Nanobody changes against a Chromatiaceae carboxypeptidase-like regulatory domain-containing protein

Target sequence: QPPVPLPDPSTARRLPGQSSLGVPHISGGIGASEREAMEQVKDQYNLRLLFAVAGSGSYLSNIRVEIQDAAGPTLLTTVTVGPWFYANLTPGDYELRVEHAGRIQVRQVRVPPSGALSEAFYWPAL

Starting nanobody (VHH): QVQLVESGGGLVQAEGSLRLSCLVSGDVIAYSILGWYRQAPGKQREFVARILASGSTFYADSVRGRFTISKDNSKKTLYLQMGSLQPEDTAVYYCRLILFGTYWGQGTQVTVSS

The two are predicted to dock like this:
Amino acid sequence: QPPVPLPDPSTARRLPGQSSLGVPHISGGIGASEREAMEQVKDQYNLRLLFAVAGSGSYLSNIRVEIQDAAGPTLLTTVTVGPWFYANLTPGDYELRVEHAGRIQVRQVRVPPSGALSEAFYWPAL
Amino acid sequence: QVQLVESGGGLVQAEGSLRLSCLVSGDVIAYSILGWYRQAPGKQREFVARILASGSTFYADSVRGRFTISKDNSKKTLYLQMGSLQPEDTAVYYCRLILFGTYWGQGTQVTVSS
């Protein structure tokens, strides 16, 4: 009988961007092994973002992401290393700012008290 | 890079009004969080008002009901309408912008005489 998953202390938090500003977050999803790794930990994150080209759905990386608590002090600013971005935020209202190739999109979202919010952002092809 | 230039400060009698302006360089005001902060002599800089990209506004308790923050995206300008001014409102007022980092203006002096 195989063992159940190990405790999730700080080991899963060594992914790129983990330590920035105290908001746990990861990005990636280039290649199948990276996608599998992110799928295995996604339940630890209540905000999940996808970045792609409109129409074709081609995945995009190097997205500047800024997340601001609408009323509070929380601010995260980072750059993604793949098309998937996960963060663990205190439930509440947030303003998301994302940029690709000089084009900025802003979206107001509510992170729920349980479960997760998934959002996709699309840019036109160049 | 983004630059912020405040104007509209000056000397005003108590109970008077002033309107501060902050001109934002670049075509970025629609995507940014903007705000006003102030610093009185010998005190730390304190929050006054904030407007999100969505247009939602937030105020410090000390100014709620007397001050109104607004913006005009086409004129690239943030405003602070200050009414019912009191000597305690005397400070240098700073414009702040958040867009993948934080930017500050140089400040404009507001002096409220009794």
């Amino acid at each position: 009988q195989p063992p159940v998953p190990l405790p999730d202390p700080s080991t899963a938090r060594r992914l790129p961007g983990q330590s920035s500003l105290g908001v746990p977050h990861i990005s990636g999803g280039i290649g199948a092994s990276e996608r599998e790794a992110m799928e295995q930990v996604k339940d630890q994150y209540n905000l999940r973002l996808l970045f792609a080209v409109a129409g074709s759905g081609s995945y995009l990386s190097n997205i500047r992401v800024e997340i601001q608590d609408a009323a509070g002090p929380t601010l995260l600013t980072t750059v993604t290393v793949g098309p998937w971005f996960y963060a663990n935020l205190t439930p509440g209202d947030y303003e998301l700012r994302v940029e690709h190739a000089g084009r900025i999109q802003v979206r107001q979202v509510r992170v729920p008290p349980s479960g997760a919010l998934s959002e996709a952002f699309y840019w036109p092809a160049l | 890079q983004v630059q912020l230039v405040e104007s509209g400060g000056g000397l005003v009698q108590a109970e008077g009004s002033l309107r501060l302006s902050c001109l934002v360089s670049g075509d970025v005001i629609a995507y940014s969080i903007l705000g006003w902060y102030r610093q009185a002599p010998g005190k730390q800089r304190e929050f006054v008002a904030r407007i999100l990209a969505s247009g939602s506004t937030f105020y410090a308790d000390s100014v709620r009901g007397r001050f109104t923050i607004s913006k005009d995206n086409s004129k690239k300008t943030l405003y602070l309408q200050m009414g019912s001014l009191q000597p305690e409102d005397t400070a240098v007022y700073y414009c702040r912008l958040i867009l993948f980092g934080t930017y500050w203006g140089q400040g404009t002096q507001v002096t409220v005489s009794s």

The site was mostly β-strand, spanning target residues R64 to T77 and E95 to Q108, with a loop at A70 to G72. Charged side chains such as E66, E95 and R97 lay among nonpolar ones such as I104 and V106, and all three nanobody CDRs made contact. Numbering is sequential along each chain, not by an antibody scheme. All structures and binding changes here were computed, and none was measured at the bench. Each mutant was made from the best design so far and compared with it.

1. Y31->A cut back a CDR1 tyrosine that lay against target I104 and V106 and made a backbone hydrogen bond to target R97. Predicted affinity fell sharply. No reliable pose emerged, probably because a methyl group could not cover the nonpolar patch as the ring had.

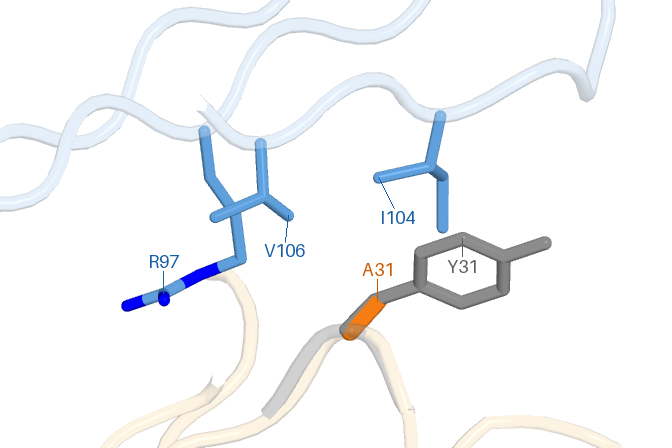
Y31->A on the earlier pose near target R97, I104 and V106, with the old side chain gray, the new one orange and target residues blue. Only one of the repeated predictions is pictured each time, with dashes for its possible hydrogen bonds; the text counts only contacts that most of the models share.

2. F100->P replaced a CDR3 residue that nestled among target R64, V65, E66, T77, R97, V98, E99 and I104, its backbone hydrogen-bonded to E66. The change was predicted to be very damaging, and the complex could not be placed with confidence. Proline lacks both the aromatic ring and a backbone NH, and either loss could have mattered.

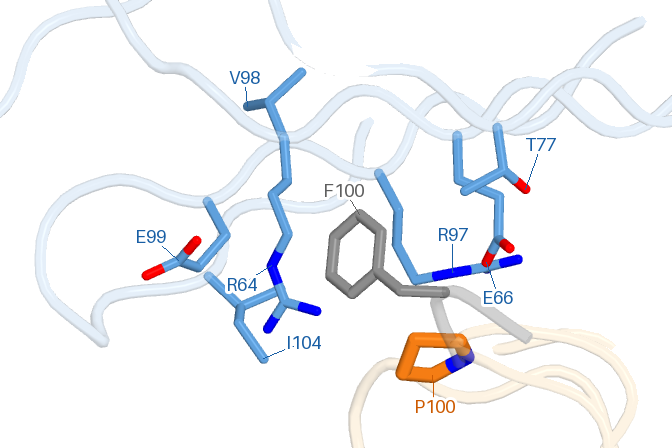
F100->P on the earlier pose, with target R64, E66, R97 and E99.

3. F100->Y added a hydroxyl to the same ring, between the target's R64 and R97 strands. Predicted binding was greatly reduced. There was no dependable pose to inspect, but the hydroxyl may have lacked room or a hydrogen-bond partner.

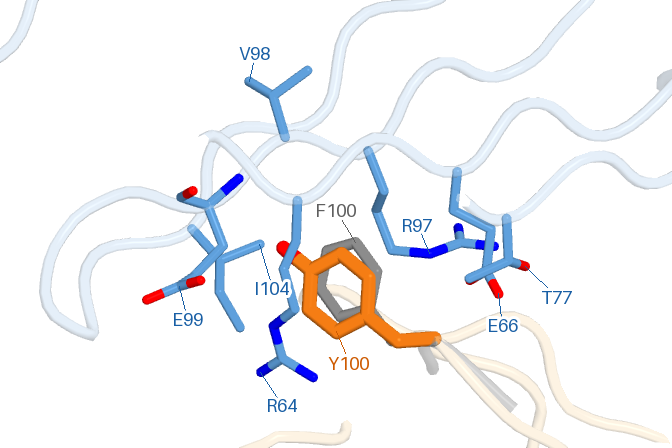
F100->Y on the earlier pose, with target R64, E66, R97 and E99.

4. Y31->S/F58->Y changed the tyrosine on target I104 and V106, along with a CDR2 phenylalanine resting on target A70 and A71. Predicted affinity dropped steeply, leaving the pose uncertain. Losing the ring at 31 could have been enough, as in mutant 1, so little was learned about Y58.

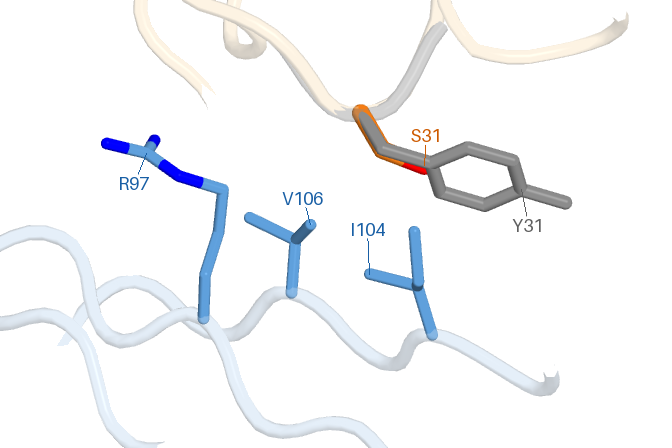
Y31->S beside target R97, I104 and V106.

5. Y31->I/S54->I put isoleucine both over target I104 and V106 and in CDR2, where S54 touched target Q108 and made a backbone hydrogen bond to target E95. The pair was predicted to be highly damaging and gave no trustworthy pose. A branched aliphatic group may be a poor substitute for the flat ring at 31, though I54 could also have been responsible.

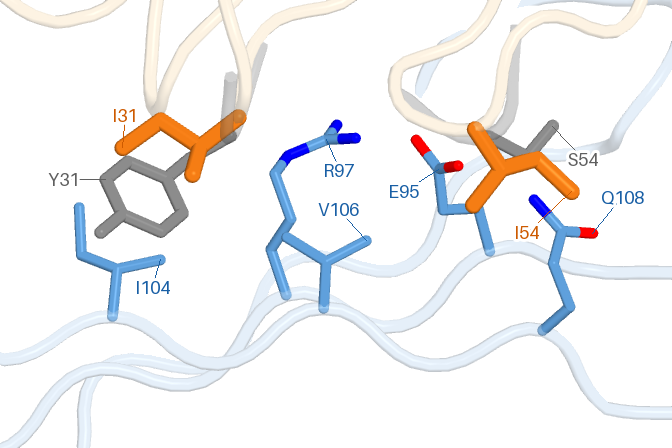
Y31->I/S54->I with target E95, R97, I104, V106 and Q108.

6. I33->Y/G101->V enlarged CDR1 I33, which leaned on target Q68 and R97, and CDR3 G101, whose backbone bonded to target E66. Predicted binding was reduced, and the pose was unresolved. Either larger side chain may have crowded the strands.

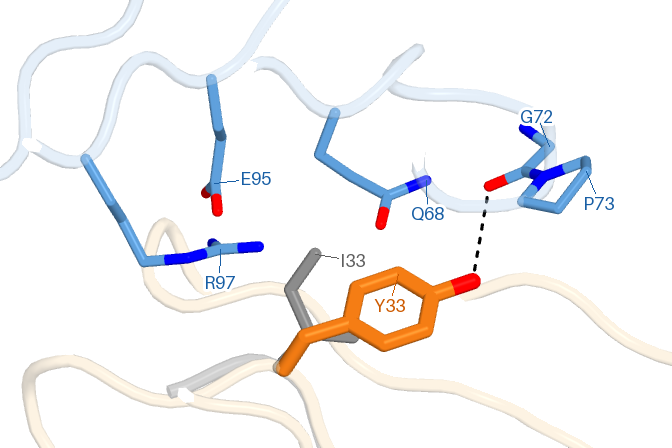
I33->Y near target Q68, E95 and R97.

7. L52->W enlarged a CDR2 leucine that touched target A70. Predicted affinity fell. The tryptophan reached target A70, A71 and E95, and the nanobody shifted. Its L99 met target I104, but F58 left A70 and A71, and Y31 lost its bond to R97. The bulky indole seemed to take the target loop at the expense of F58.

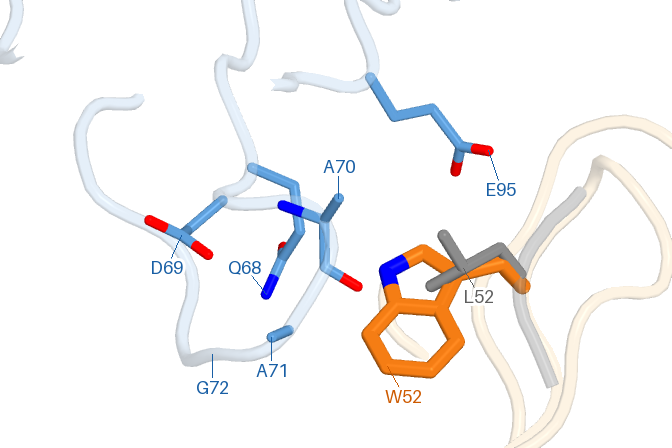
L52->W with target Q68, A70, A71 and E95.

8. L52->M/I98->T changed the leucine on target A70 and a CDR3 isoleucine that only grazed target E66, Q68, L75 and R97. Predicted affinity rose, and this became the best design so far. M52 lay against target Q68 and E95, while T98 just brushed E66. Nanobody L99 gained target I104, although Y31 lost its bond to R97 and F100 its contact with T77. Flexible methionine may have suited the space between the strands, but the two changes were not separated.

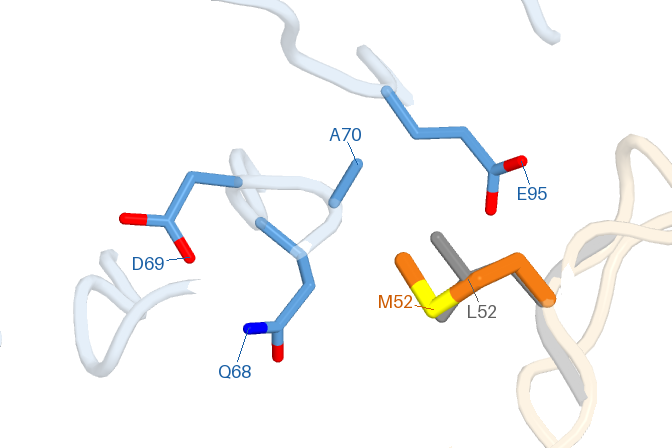
L52->M with target Q68, A70 and E95, the old binder laid onto the new pose.

9. T98->L/F100->Y altered the threonine skimming target E66 and again added a hydroxyl to the ring among target R64, R97 and their neighbors. Predicted binding was much reduced, with no credible pose. Y100 was the likelier cause, since it had done the same alone in mutant 3.

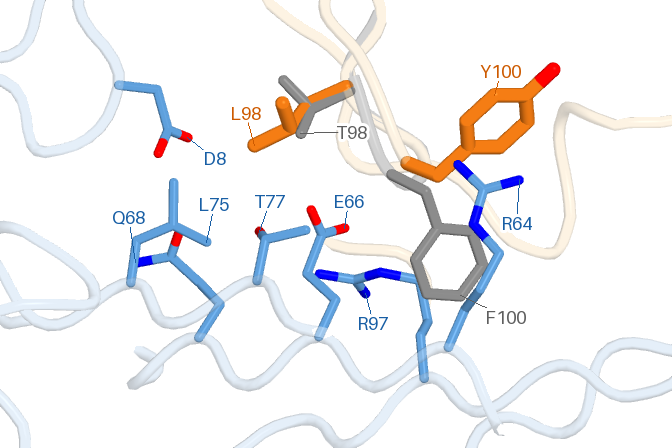
T98->L/F100->Y on the earlier pose, with target R64, E66, L75 and R97.

10. S54->P replaced the serine that touched target Q108 and bonded through its backbone to target E95. The change was predicted to be severely damaging, and no pose could be trusted. Proline cannot donate a backbone hydrogen bond, so it probably broke the link to E95 or distorted the CDR2 turn.

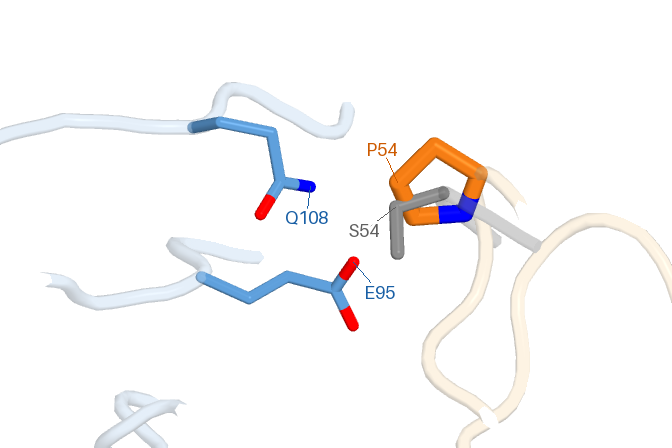
S54->P beside target E95 and Q108.

11. I33->S put a small polar residue where isoleucine had pressed on target Q68 and R97. Predicted affinity rose sharply, and the change was carried forward. S33 hydrogen-bonded to Q68 and the pose shifted. Nanobody R50 now bonded to the backbone of target A71 and touched G72, and M52 reached A70. A hydroxyl probably suited this polar spot better than a hydrocarbon, and the smaller size may have let the nanobody settle.

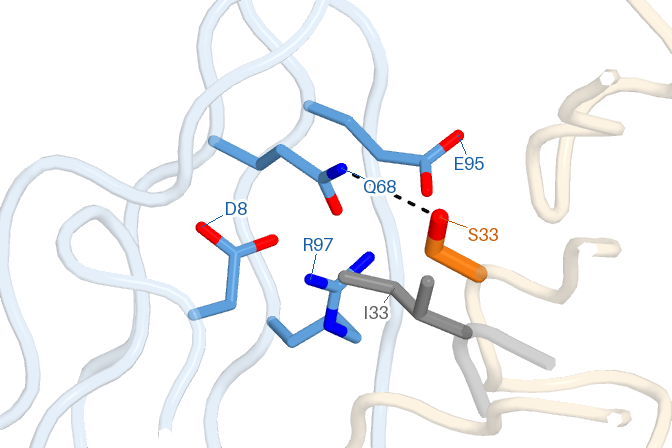
I33->S with target Q68, E95 and R97.

12. M52->L/L99->F restored leucine where methionine touched target Q68, A70 and E95, and enlarged the CDR3 leucine on target I104. Predicted binding was reduced. L52 kept only A70, while F99 lay on target R97 and I104. Y31 regained its bond to R97, but F100 lost I104. The shorter reach at 52 or competition between the adjacent rings could explain the decline.

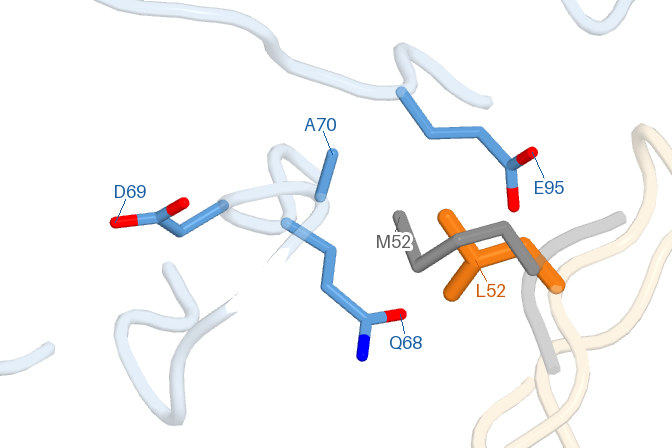
M52->L with target Q68, A70 and E95.

13. S32->W/T102->E changed a CDR1 serine in marginal contact with target R97 and a CDR3 threonine with no lasting target contact. Predicted affinity fell steeply, and the pose was left in doubt. The old contacts did not explain this, though tryptophan may have disturbed the shape of CDR1.

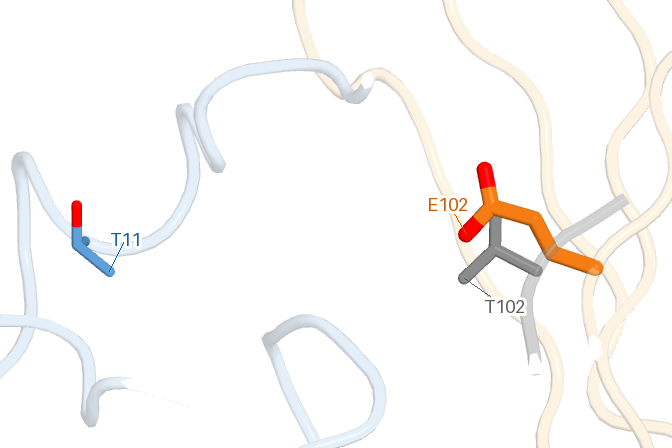
T102->E near target T11.

14. S54->Y/G101->Y placed rings at the serine beside target E95 and Q108 and at the glycine bonded to target E66. The pair was predicted to be damaging. In a shifted pose, Y54 kept the E95 bond, added one to the backbone of target V106, and lay along V106, R107 and Q108. Y101 touched target R14 and bonded to R64, but no longer to E66. That lost backbone bond may have outweighed the new contacts.

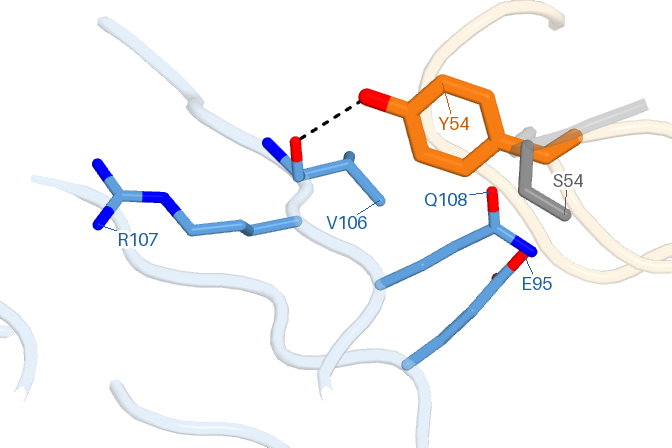
S54->Y with target E95, V106, R107 and Q108.

15. S32->D/R96->Y changed the serine that grazed target R97 and an arginine at the base of CDR3 with no persistent target contact. Predicted binding was greatly reduced, and no convincing pose was found. Direct contacts offered no explanation, but either residue may have been supporting the nanobody's own loops.

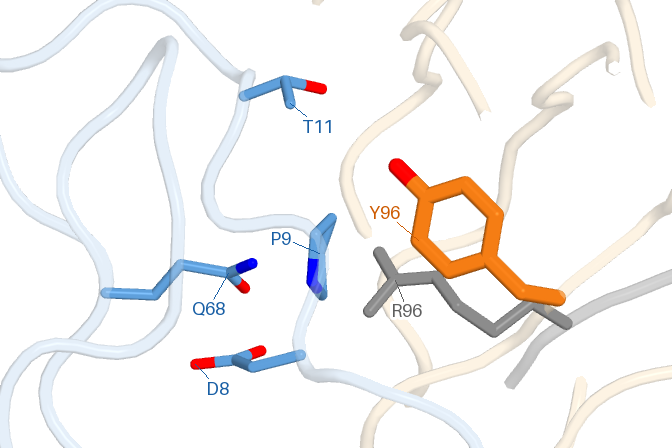
R96->Y near target D8, P9, T11 and Q68.

16. F58->T removed the ring lying on target A70 and A71. The change was predicted to be tolerated, with binding essentially unchanged, and it was not kept. The pose shifted and T58 scarcely reached either alanine, suggesting that the ring contributed little in this design.

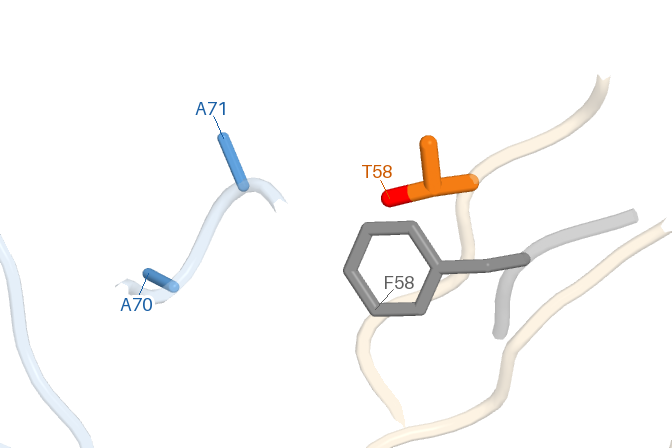
F58->T beside target A70 and A71.

17. I29->V/T98->I shortened a CDR1 residue with no steady hold on the target, and restored isoleucine where threonine lightly brushed target E66, T74 and R97. Predicted binding was improved, and both changes were kept. V29 remained out of regular contact, while I98 settled on target L75. The pose shifted, and the R50 contacts with target A71 and G72 were lost, as was that of M52 with A70. The nonpolar pairing with L75 may have helped, but an indirect effect of V29 could not be excluded.

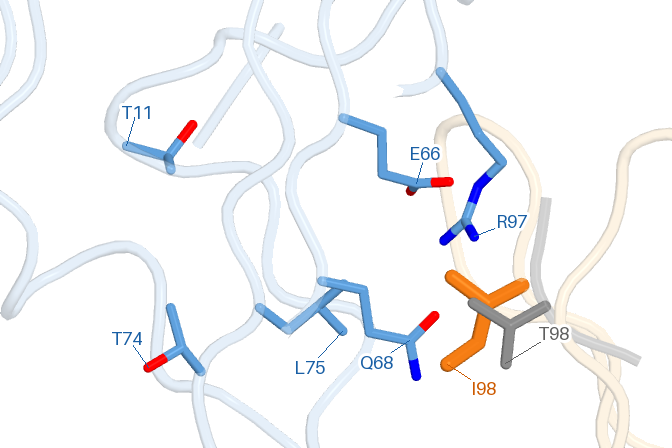
T98->I with target E66, T74, L75 and R97.

Mutant 17 was the best design overall, differing from the start by I29->V/I33->S/L52->M. Its interface was modelled with confidence, and its predicted binding was greatly improved over the starting nanobody.

Final nanobody: QVQLVESGGGLVQAEGSLRLSCLVSGDVVAYSSLGWYRQAPGKQREFVARIMASGSTFYADSVRGRFTISKDNSKKTLYLQMGSLQPEDTAVYYCRLILFGTYWGQGTQVTVSS

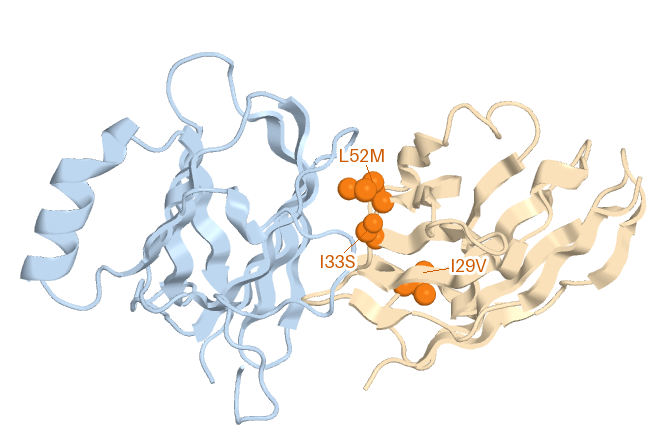
The final complex, with the target pale blue, the nanobody pale orange and side chains that differ from the start as orange spheres.

The predictions favored an interface carried by two nanobody rings: F100 between the target's R64 and R97 strands, and Y31 over target I104 and V106. At 33 they favored a small hydrogen-bonding side chain facing target Q68, and serine there was the only single change that raised predicted affinity. Backbone bonds from A53 and S54 to target E95, and from F100 and G101 to target E66, persisted from start to finish, which argued for keeping those residues. With less certainty, since the evidence came from paired changes, the predictions favored flexible methionine at 52 against target Q68 and E95, and aliphatic residues at 98 and 99 against target L75 and I104. The ring at 58 appeared dispensable.

The predictions disfavored proline at 54 or 100, tyrosine at 100, tryptophan at 52 and loss of the ring at 31. Pairs that changed S32 or added a side chain at G101 also lowered predicted binding, although the blame could not be assigned to one residue. On this largely polar strand surface, larger side chains that added contacts tended to cost existing ones.